Researcher: The target is an HxlR family transcriptional regulator: MEPGSIDTDWREDCAPRRTMEIFATKWTSMILHTLHAQHGGAARNGVLLRSLPGISKKMLVQTLREMEDSGLIDRHVESTVPPAVEYSLTPLGRRFVDLVETVYAWGRANADALDQLQARATSRRNR

The starting nanobody, numbered sequentially along its chain, is: QVQLVESGGGLVQAGGSLRLSCVVSGSTIDNKVLGWYRQAPGKQRELVAAITSERNTVYVDSVKGRFTISKDNAKKTVYLQMNSLKPEDTADYFCNLGSIFNPANDVWGQGTQVTVSS

The two are predicted to dock like this:
């Protein structure tokens, strides 16, 4: 790399791109919100499963693993019989909750524009 | 059961100010998304402003720079400071506790009327 040059080429794997990936999956944002708004930042696997109608157990476990790998949640194994697994938001996870809430609020603020998009899509499919 | 009670509406001259309050009972608001909506006669209810758990705010374009949403977690109260009021701000104003992934679970107040005369 030449001294003083600035890499102006964007890269697919960058911090802003990784941030956007949380919205690429249905369940990540819902799990973040559910932990935060319903369970004070932490919940056991079974509680999460009951709090998220429509998610399969396999999908929940897979999504939680991905979120743990991304640093959004911590996994804790409790010494109960049978052992119980609890998940809690990390500080980064809490920052991402705020993004989810902000996107939700933006959607409500732009409902007319979003409704027009839906109406346009419906009209195109019916043509 | 969660209840929201608005106050602070009234009649005001164009260019004036009002501060709306919304007291929430039956829930904390620390980890909730709260908002103010309005509905003018013959129009649909629209978001005016929202505040997130960490106090990020979103406003519709028509009120940006004139309205400020804020909250006091300890008092379980959400505020809307309305400055530079215009006749087109005339509406019934509603406090809302948002249910992000199921709008049918939103909780609404009964509303407070704001009338801005020229």

Modeller: All structures and effects here come from comparing computed predictions, not from measurements.

Researcher: As a first step, rate binder Ile100 to Leu as positive, negative or null for affinity.

Modeller: Null, the prediction suggests. In CDR3, leucine still rests against target His33 and Tyr104 but loses Glu101, apparently at little cost. The starting design remains the parent sequence, which changes only when a mutation improves on it.

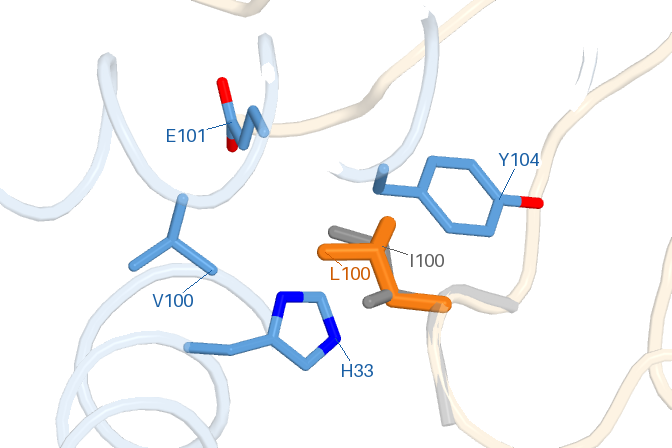
Ile100 to Leu, with the old side chain gray, the new one orange, and target His33, Glu101 and Tyr104 blue. Dashes in these pictures mark polar contacts in a single prediction; the text counts only contacts that most of the models share.

Researcher: Does Asn56 to Arg in CDR2 improve complementarity?

Modeller: No, predicted binding worsens. Asparagine hydrogen-bonds to target Asp98, while arginine lies against it and forms a salt bridge. The charges match, but the long, flexible side chain may suit this spot less well than a short amide.

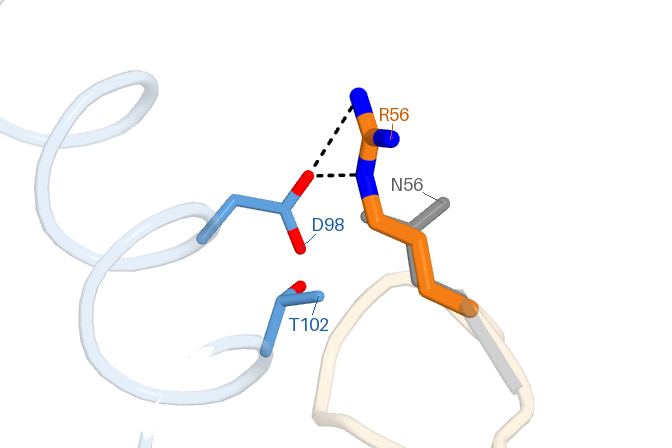
Asn56 to Arg, beside target Asp98 and Thr102.

Researcher: Characterise the effect of Asp106 to Arg in CDR3.

Modeller: Unfavourable: modelled binding suffers. A salt bridge with target Arg108 gives way to two positive charges close together. That probably outweighs the new hydrogen bond to target Tyr104.

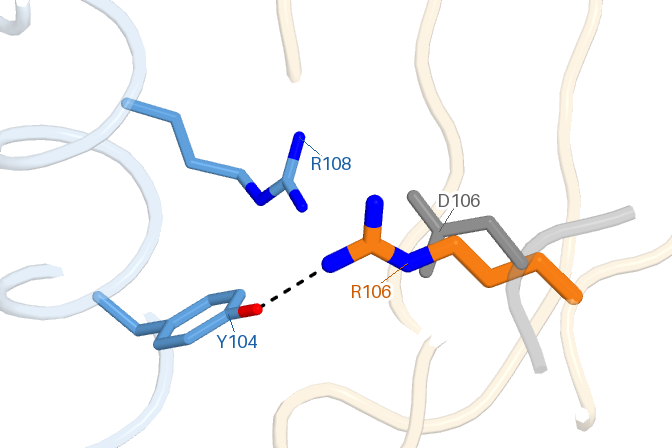
Asp106 to Arg, with target Tyr104 and Arg108.

Researcher: Would Val58 to Asn in CDR2 be worth keeping?

Modeller: No, binding is predicted to decline. Valine sits against target Ala105, and asparagine touches Trp106 as well. A polar amide is probably a poor match for this nonpolar patch, where it sheds water without gaining a hydrogen bond.

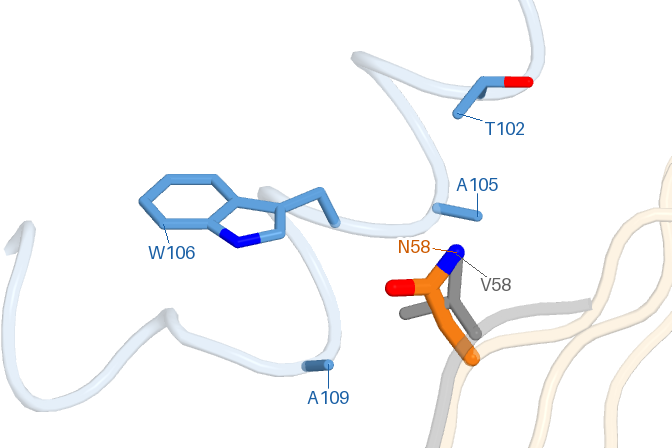
Val58 to Asn, near target Ala105 and Trp106.

Researcher: How do you rate Asn56 to Gly for affinity?

Modeller: Negative, going by the prediction. With no side chain, this position loses its hydrogen bond to target Asp98 and makes no lasting contact. Together with the arginine result, this suggests that asparagine's particular reach and geometry matter.

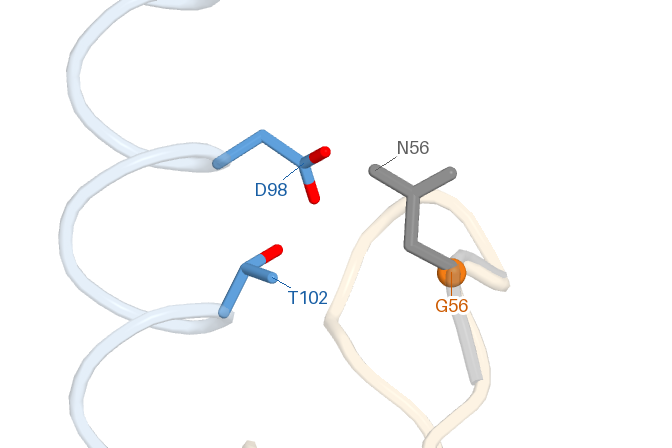
Asn56 to Gly, with target Asp98 and Thr102.

Researcher: Does Asn31 to Thr in CDR1 improve the fit?

Modeller: No, computed binding is essentially unchanged. Threonine still leans on target His36 but lacks asparagine's hydrogen bond to that residue's backbone, so that bond seems to contribute little.

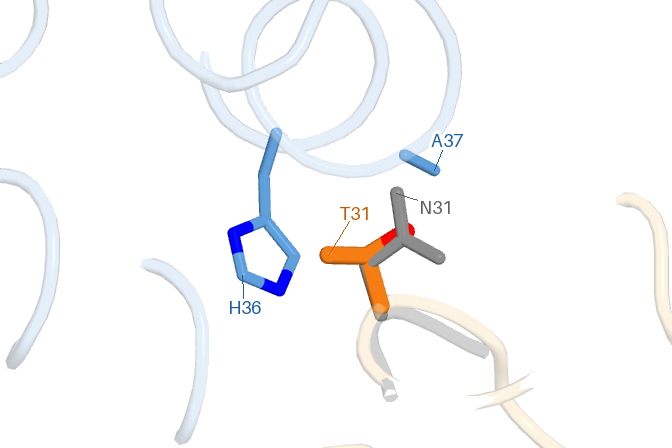
Asn31 to Thr, beside target His36 and Ala37.

Researcher: Characterise the next step, Val58 to Pro.

Modeller: Strongly unfavourable: predicted binding suffers badly. Valine rests on target Ala105, but the proline variant cannot be placed reliably, leaving no contacts to interpret. Proline restricts the backbone and lacks an amide hydrogen, so it may distort this stretch of CDR2.

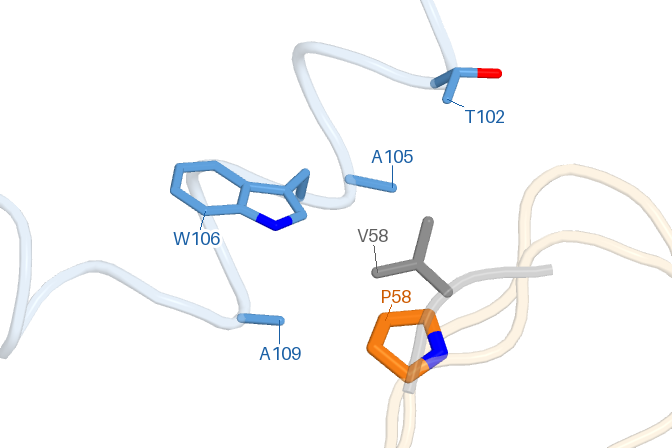
Val58 to Pro, with target Ala105, Trp106 and Ala109.

Researcher: If Glu54 to His in CDR2 were adopted, would it be worth keeping?

Modeller: Not especially; expected binding barely changes. Both side chains lie against target Asp98. Removing a negative charge beside an aspartate might seem helpful, but charge here appears to matter little.

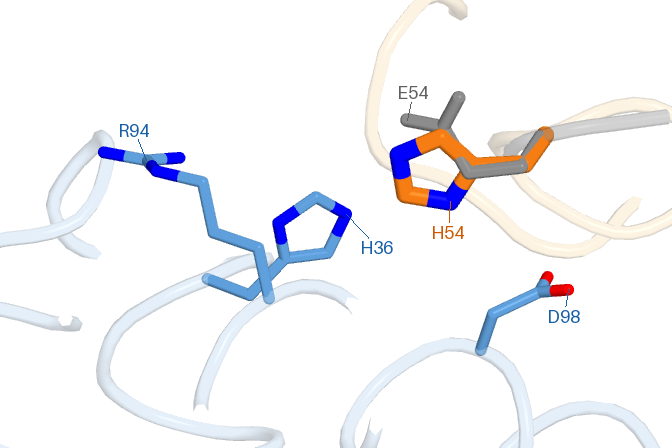
Glu54 to His, near target His36, Arg94 and Asp98.

Researcher: Rate Asn31 to Arg for affinity.

Modeller: Positive, according to the prediction. Asparagine contacts only target His36. Arginine touches and hydrogen-bonds to His36 too, but also reaches Gly40 in a target loop and bonds to its backbone. That extra reach, which threonine lacks, probably explains the gain. Arg31 joins the parent sequence.

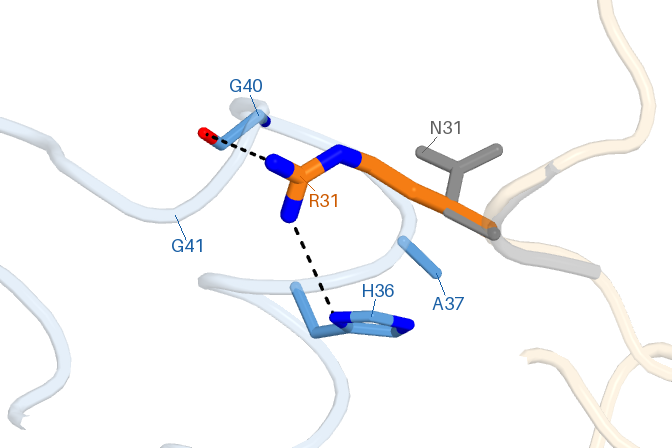
Asn31 to Arg, with target His36, Ala37, Gly40 and Gly41.

Researcher: Does Thr52 to Leu in CDR2 improve complementarity?

Modeller: No, modelled binding worsens sharply. Threonine hydrogen-bonds to target Asp98 and nestles against Glu101. No trustworthy arrangement emerges for the leucine variant, so I can only infer that the missing hydroxyl or added bulk is responsible.

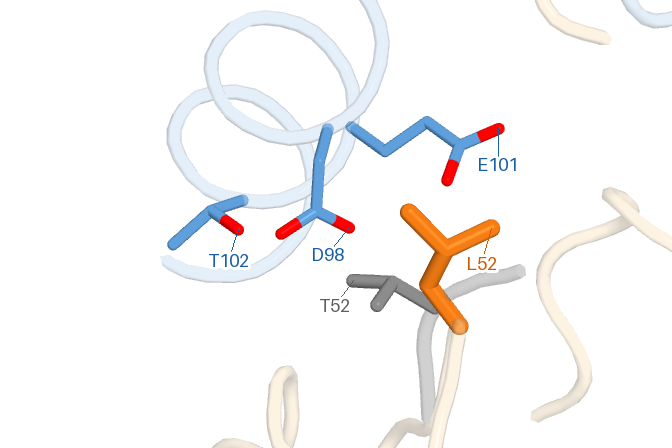
Thr52 to Leu, laid onto the earlier design's pose, with target Asp98, Glu101 and Thr102.

Researcher: What is the effect of Gly98 to Met in the binder's CDR3?

Modeller: Favourable: predicted binding improves. Glycine only grazes target Tyr104, whereas methionine lies against target Arg108. Binder Pro103 and the backbone of Ser99 now engage that arginine too, and binder Phe101 gains contact with Tyr104 as Val33 loses it. The flexible, nonpolar side chain may fill a gap and help settle the loop. Met98 is carried forward with Arg31.

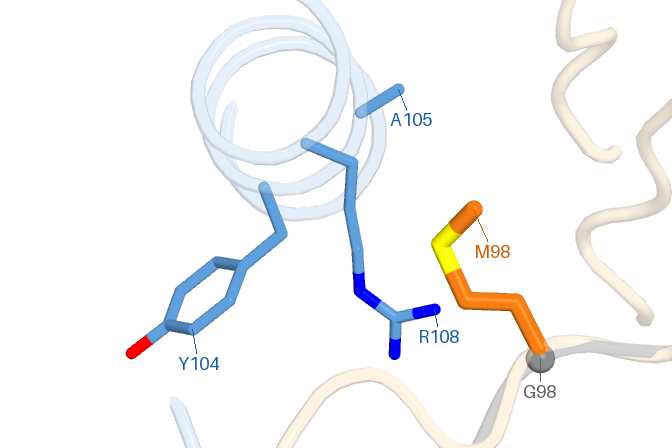
Gly98 to Met, beside target Tyr104, Ala105 and Arg108.

Researcher: Would Ser53 to Lys in CDR2 be a mutation to keep?

Modeller: No, computed binding declines steeply. Serine hydrogen-bonds to target His36 and Glu101, engaging the latter through its backbone as well. Lysine trades those bonds for contact with target His36 and Val97 and a salt bridge to Asp98. Binder Arg31, Lys32 and Val60 also lose contacts, suggesting that the long side chain shifts the wider interface.

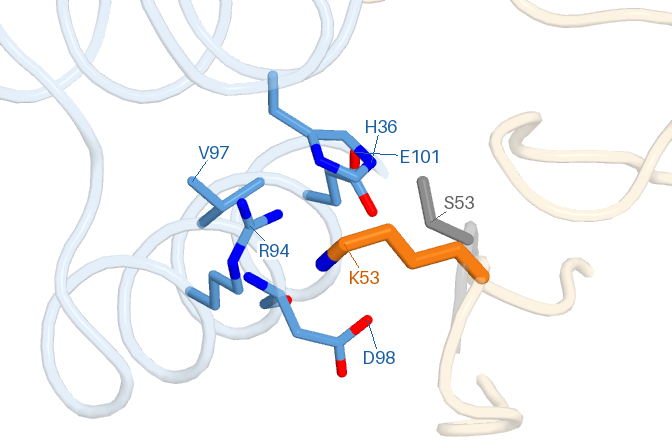
Ser53 to Lys, among target His36, Val97, Asp98 and Glu101.

Researcher: Is Thr52 to Ile positive, negative or null?

Modeller: Strongly negative for predicted affinity. Isoleucine keeps threonine's current contacts with target Glu101 and Thr102 but cannot hydrogen-bond to Asp98. Binder Arg31 and Ser53 also lose their bonds to target His36, although Asn56 gains one to Thr102. Since isoleucine branches like threonine, branching alone seems insufficient; as with leucine, the hydroxyl and small size probably matter.

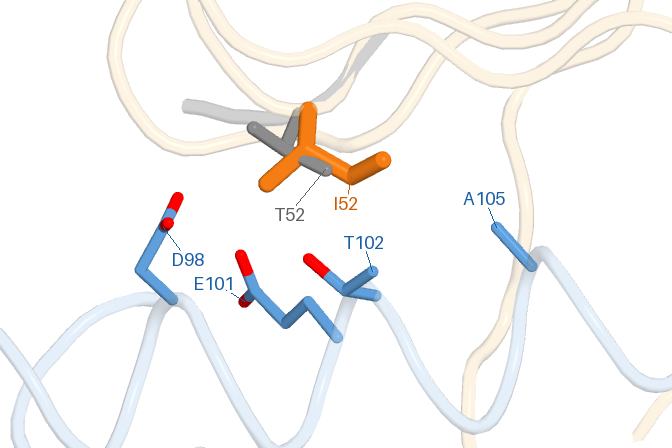
Thr52 to Ile, with target Asp98, Glu101 and Thr102.

Researcher: On the current parent sequence, does Ile100 to Leu improve the fit?

Modeller: No, modelled binding again stays about level. Leucine retains target His33 and Tyr104 and this time adds Glu101, while binder Phe101 slips off target Ser29 and Ser53 sits less snugly against His36. The two isomers look roughly interchangeable, and isoleucine stays.

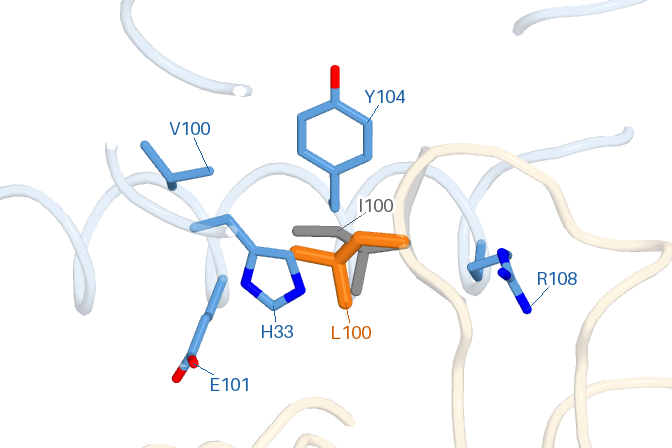
Ile100 to Leu, near target His33, Glu101, Tyr104 and Arg108.

Researcher: Characterise the mutation Asn96 to Trp in CDR3.

Modeller: Unfavourable: binding is expected to suffer. Asparagine scarcely reaches target Arg108, and tryptophan presses against it. However, the binder's framework Tyr37 loses its hydrogen bond to that arginine, and Arg31 loses its bond to target His36. The large ring may disturb more than it adds.

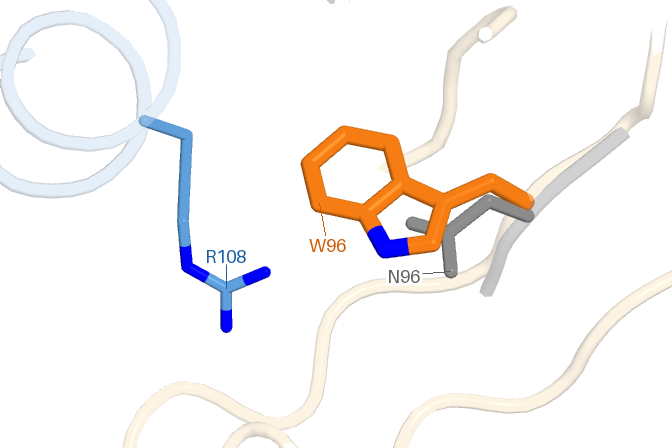
Asn96 to Trp, beside target Arg108.

Researcher: Would Ile100 to Tyr be worth adopting?

Modeller: No, predicted binding declines. Tyrosine still meets target His33 and Tyr104, and its backbone gains a hydrogen bond to the latter. But neighbouring binder Phe101 loses target Ser29 and Tyr104, and binder Val60 loses Ala109. A second aromatic ring may crowd a loop that accommodates isoleucine or leucine.

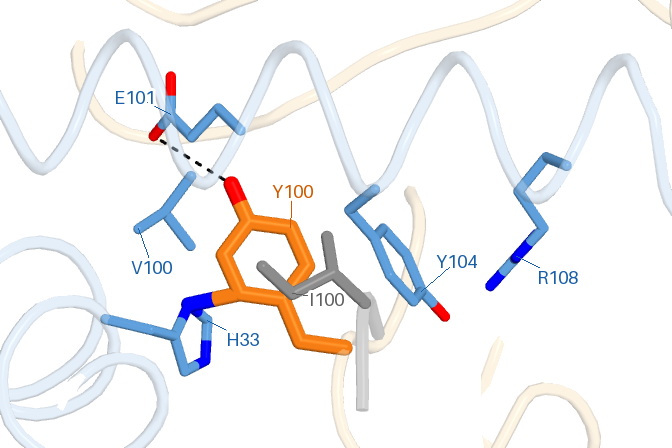
Ile100 to Tyr, with target His33, Val100 and Tyr104.

Researcher: Rate the step from Val58 to Ile.

Modeller: Most likely null, on these predictions. Both residues cover target Ala105 and Trp106 in this parent sequence, though with isoleucine binder Ser53 eases away from target His36. Unlike asparagine or proline, isoleucine preserves valine's branched, nonpolar character, which may be why it is tolerated.

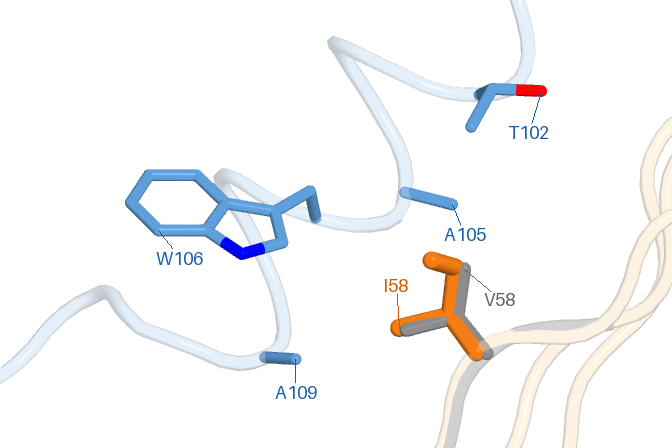
Val58 to Ile, beside target Ala105 and Trp106.

Researcher: Does Glu54 to Gly improve complementarity?

Modeller: No, computed binding hardly moves. Glutamate's contact with target Asp98 is replaced by a hydrogen bond from the glycine backbone, and binder Asn56 gains one to target Thr102. As the histidine mutation suggests, the glutamate side chain seems dispensable.

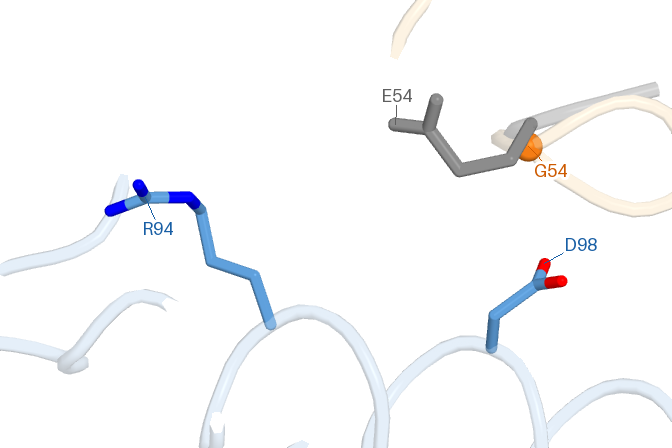
Glu54 to Gly, with target Arg94 and Asp98.

Researcher: Which design is best overall?

Modeller: The one combining Asn31 to Arg and Gly98 to Met. It is predicted to bind far better than the start, with moderate confidence in the modelled interface. Its sequence is: QVQLVESGGGLVQAGGSLRLSCVVSGSTIDRKVLGWYRQAPGKQRELVAAITSERNTVYVDSVKGRFTISKDNAKKTVYLQMNSLKPEDTADYFCNLMSIFNPANDVWGQGTQVTVSS

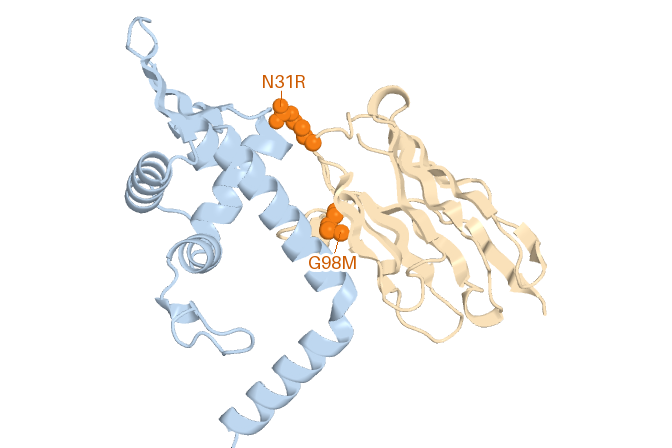
The final complex, with the target pale blue, the binder pale orange, and the Arg31 and Met98 side chains as orange spheres.

Researcher: What does this target want from a binder?

Modeller: The predictions favour compact polar side chains in CDR2, where Thr52, Ser53 and Asn56 supply hydrogen bonds to target His36, Asp98 and Glu101. In CDR1, they favour a long donor, Arg31, reaching target Gly40. Target Arg108 is best surrounded by the binder's negative Asp106, hydrogen-bonding Tyr37 and nonpolar Met98. Branched aliphatic residues suit binder position 58, facing target Ala105 and Trp106, and position 100, facing target His33 and Tyr104 alongside binder Phe101. Binder position 54 tolerates change.

They argue against larger nonpolar residues at binder position 52, asparagine or proline at 58, glycine at 56, large rings at 96 or 100, and a positive charge at 106. Long basic residues at 53 or 56 also lower predicted binding, even though each forms a new salt bridge.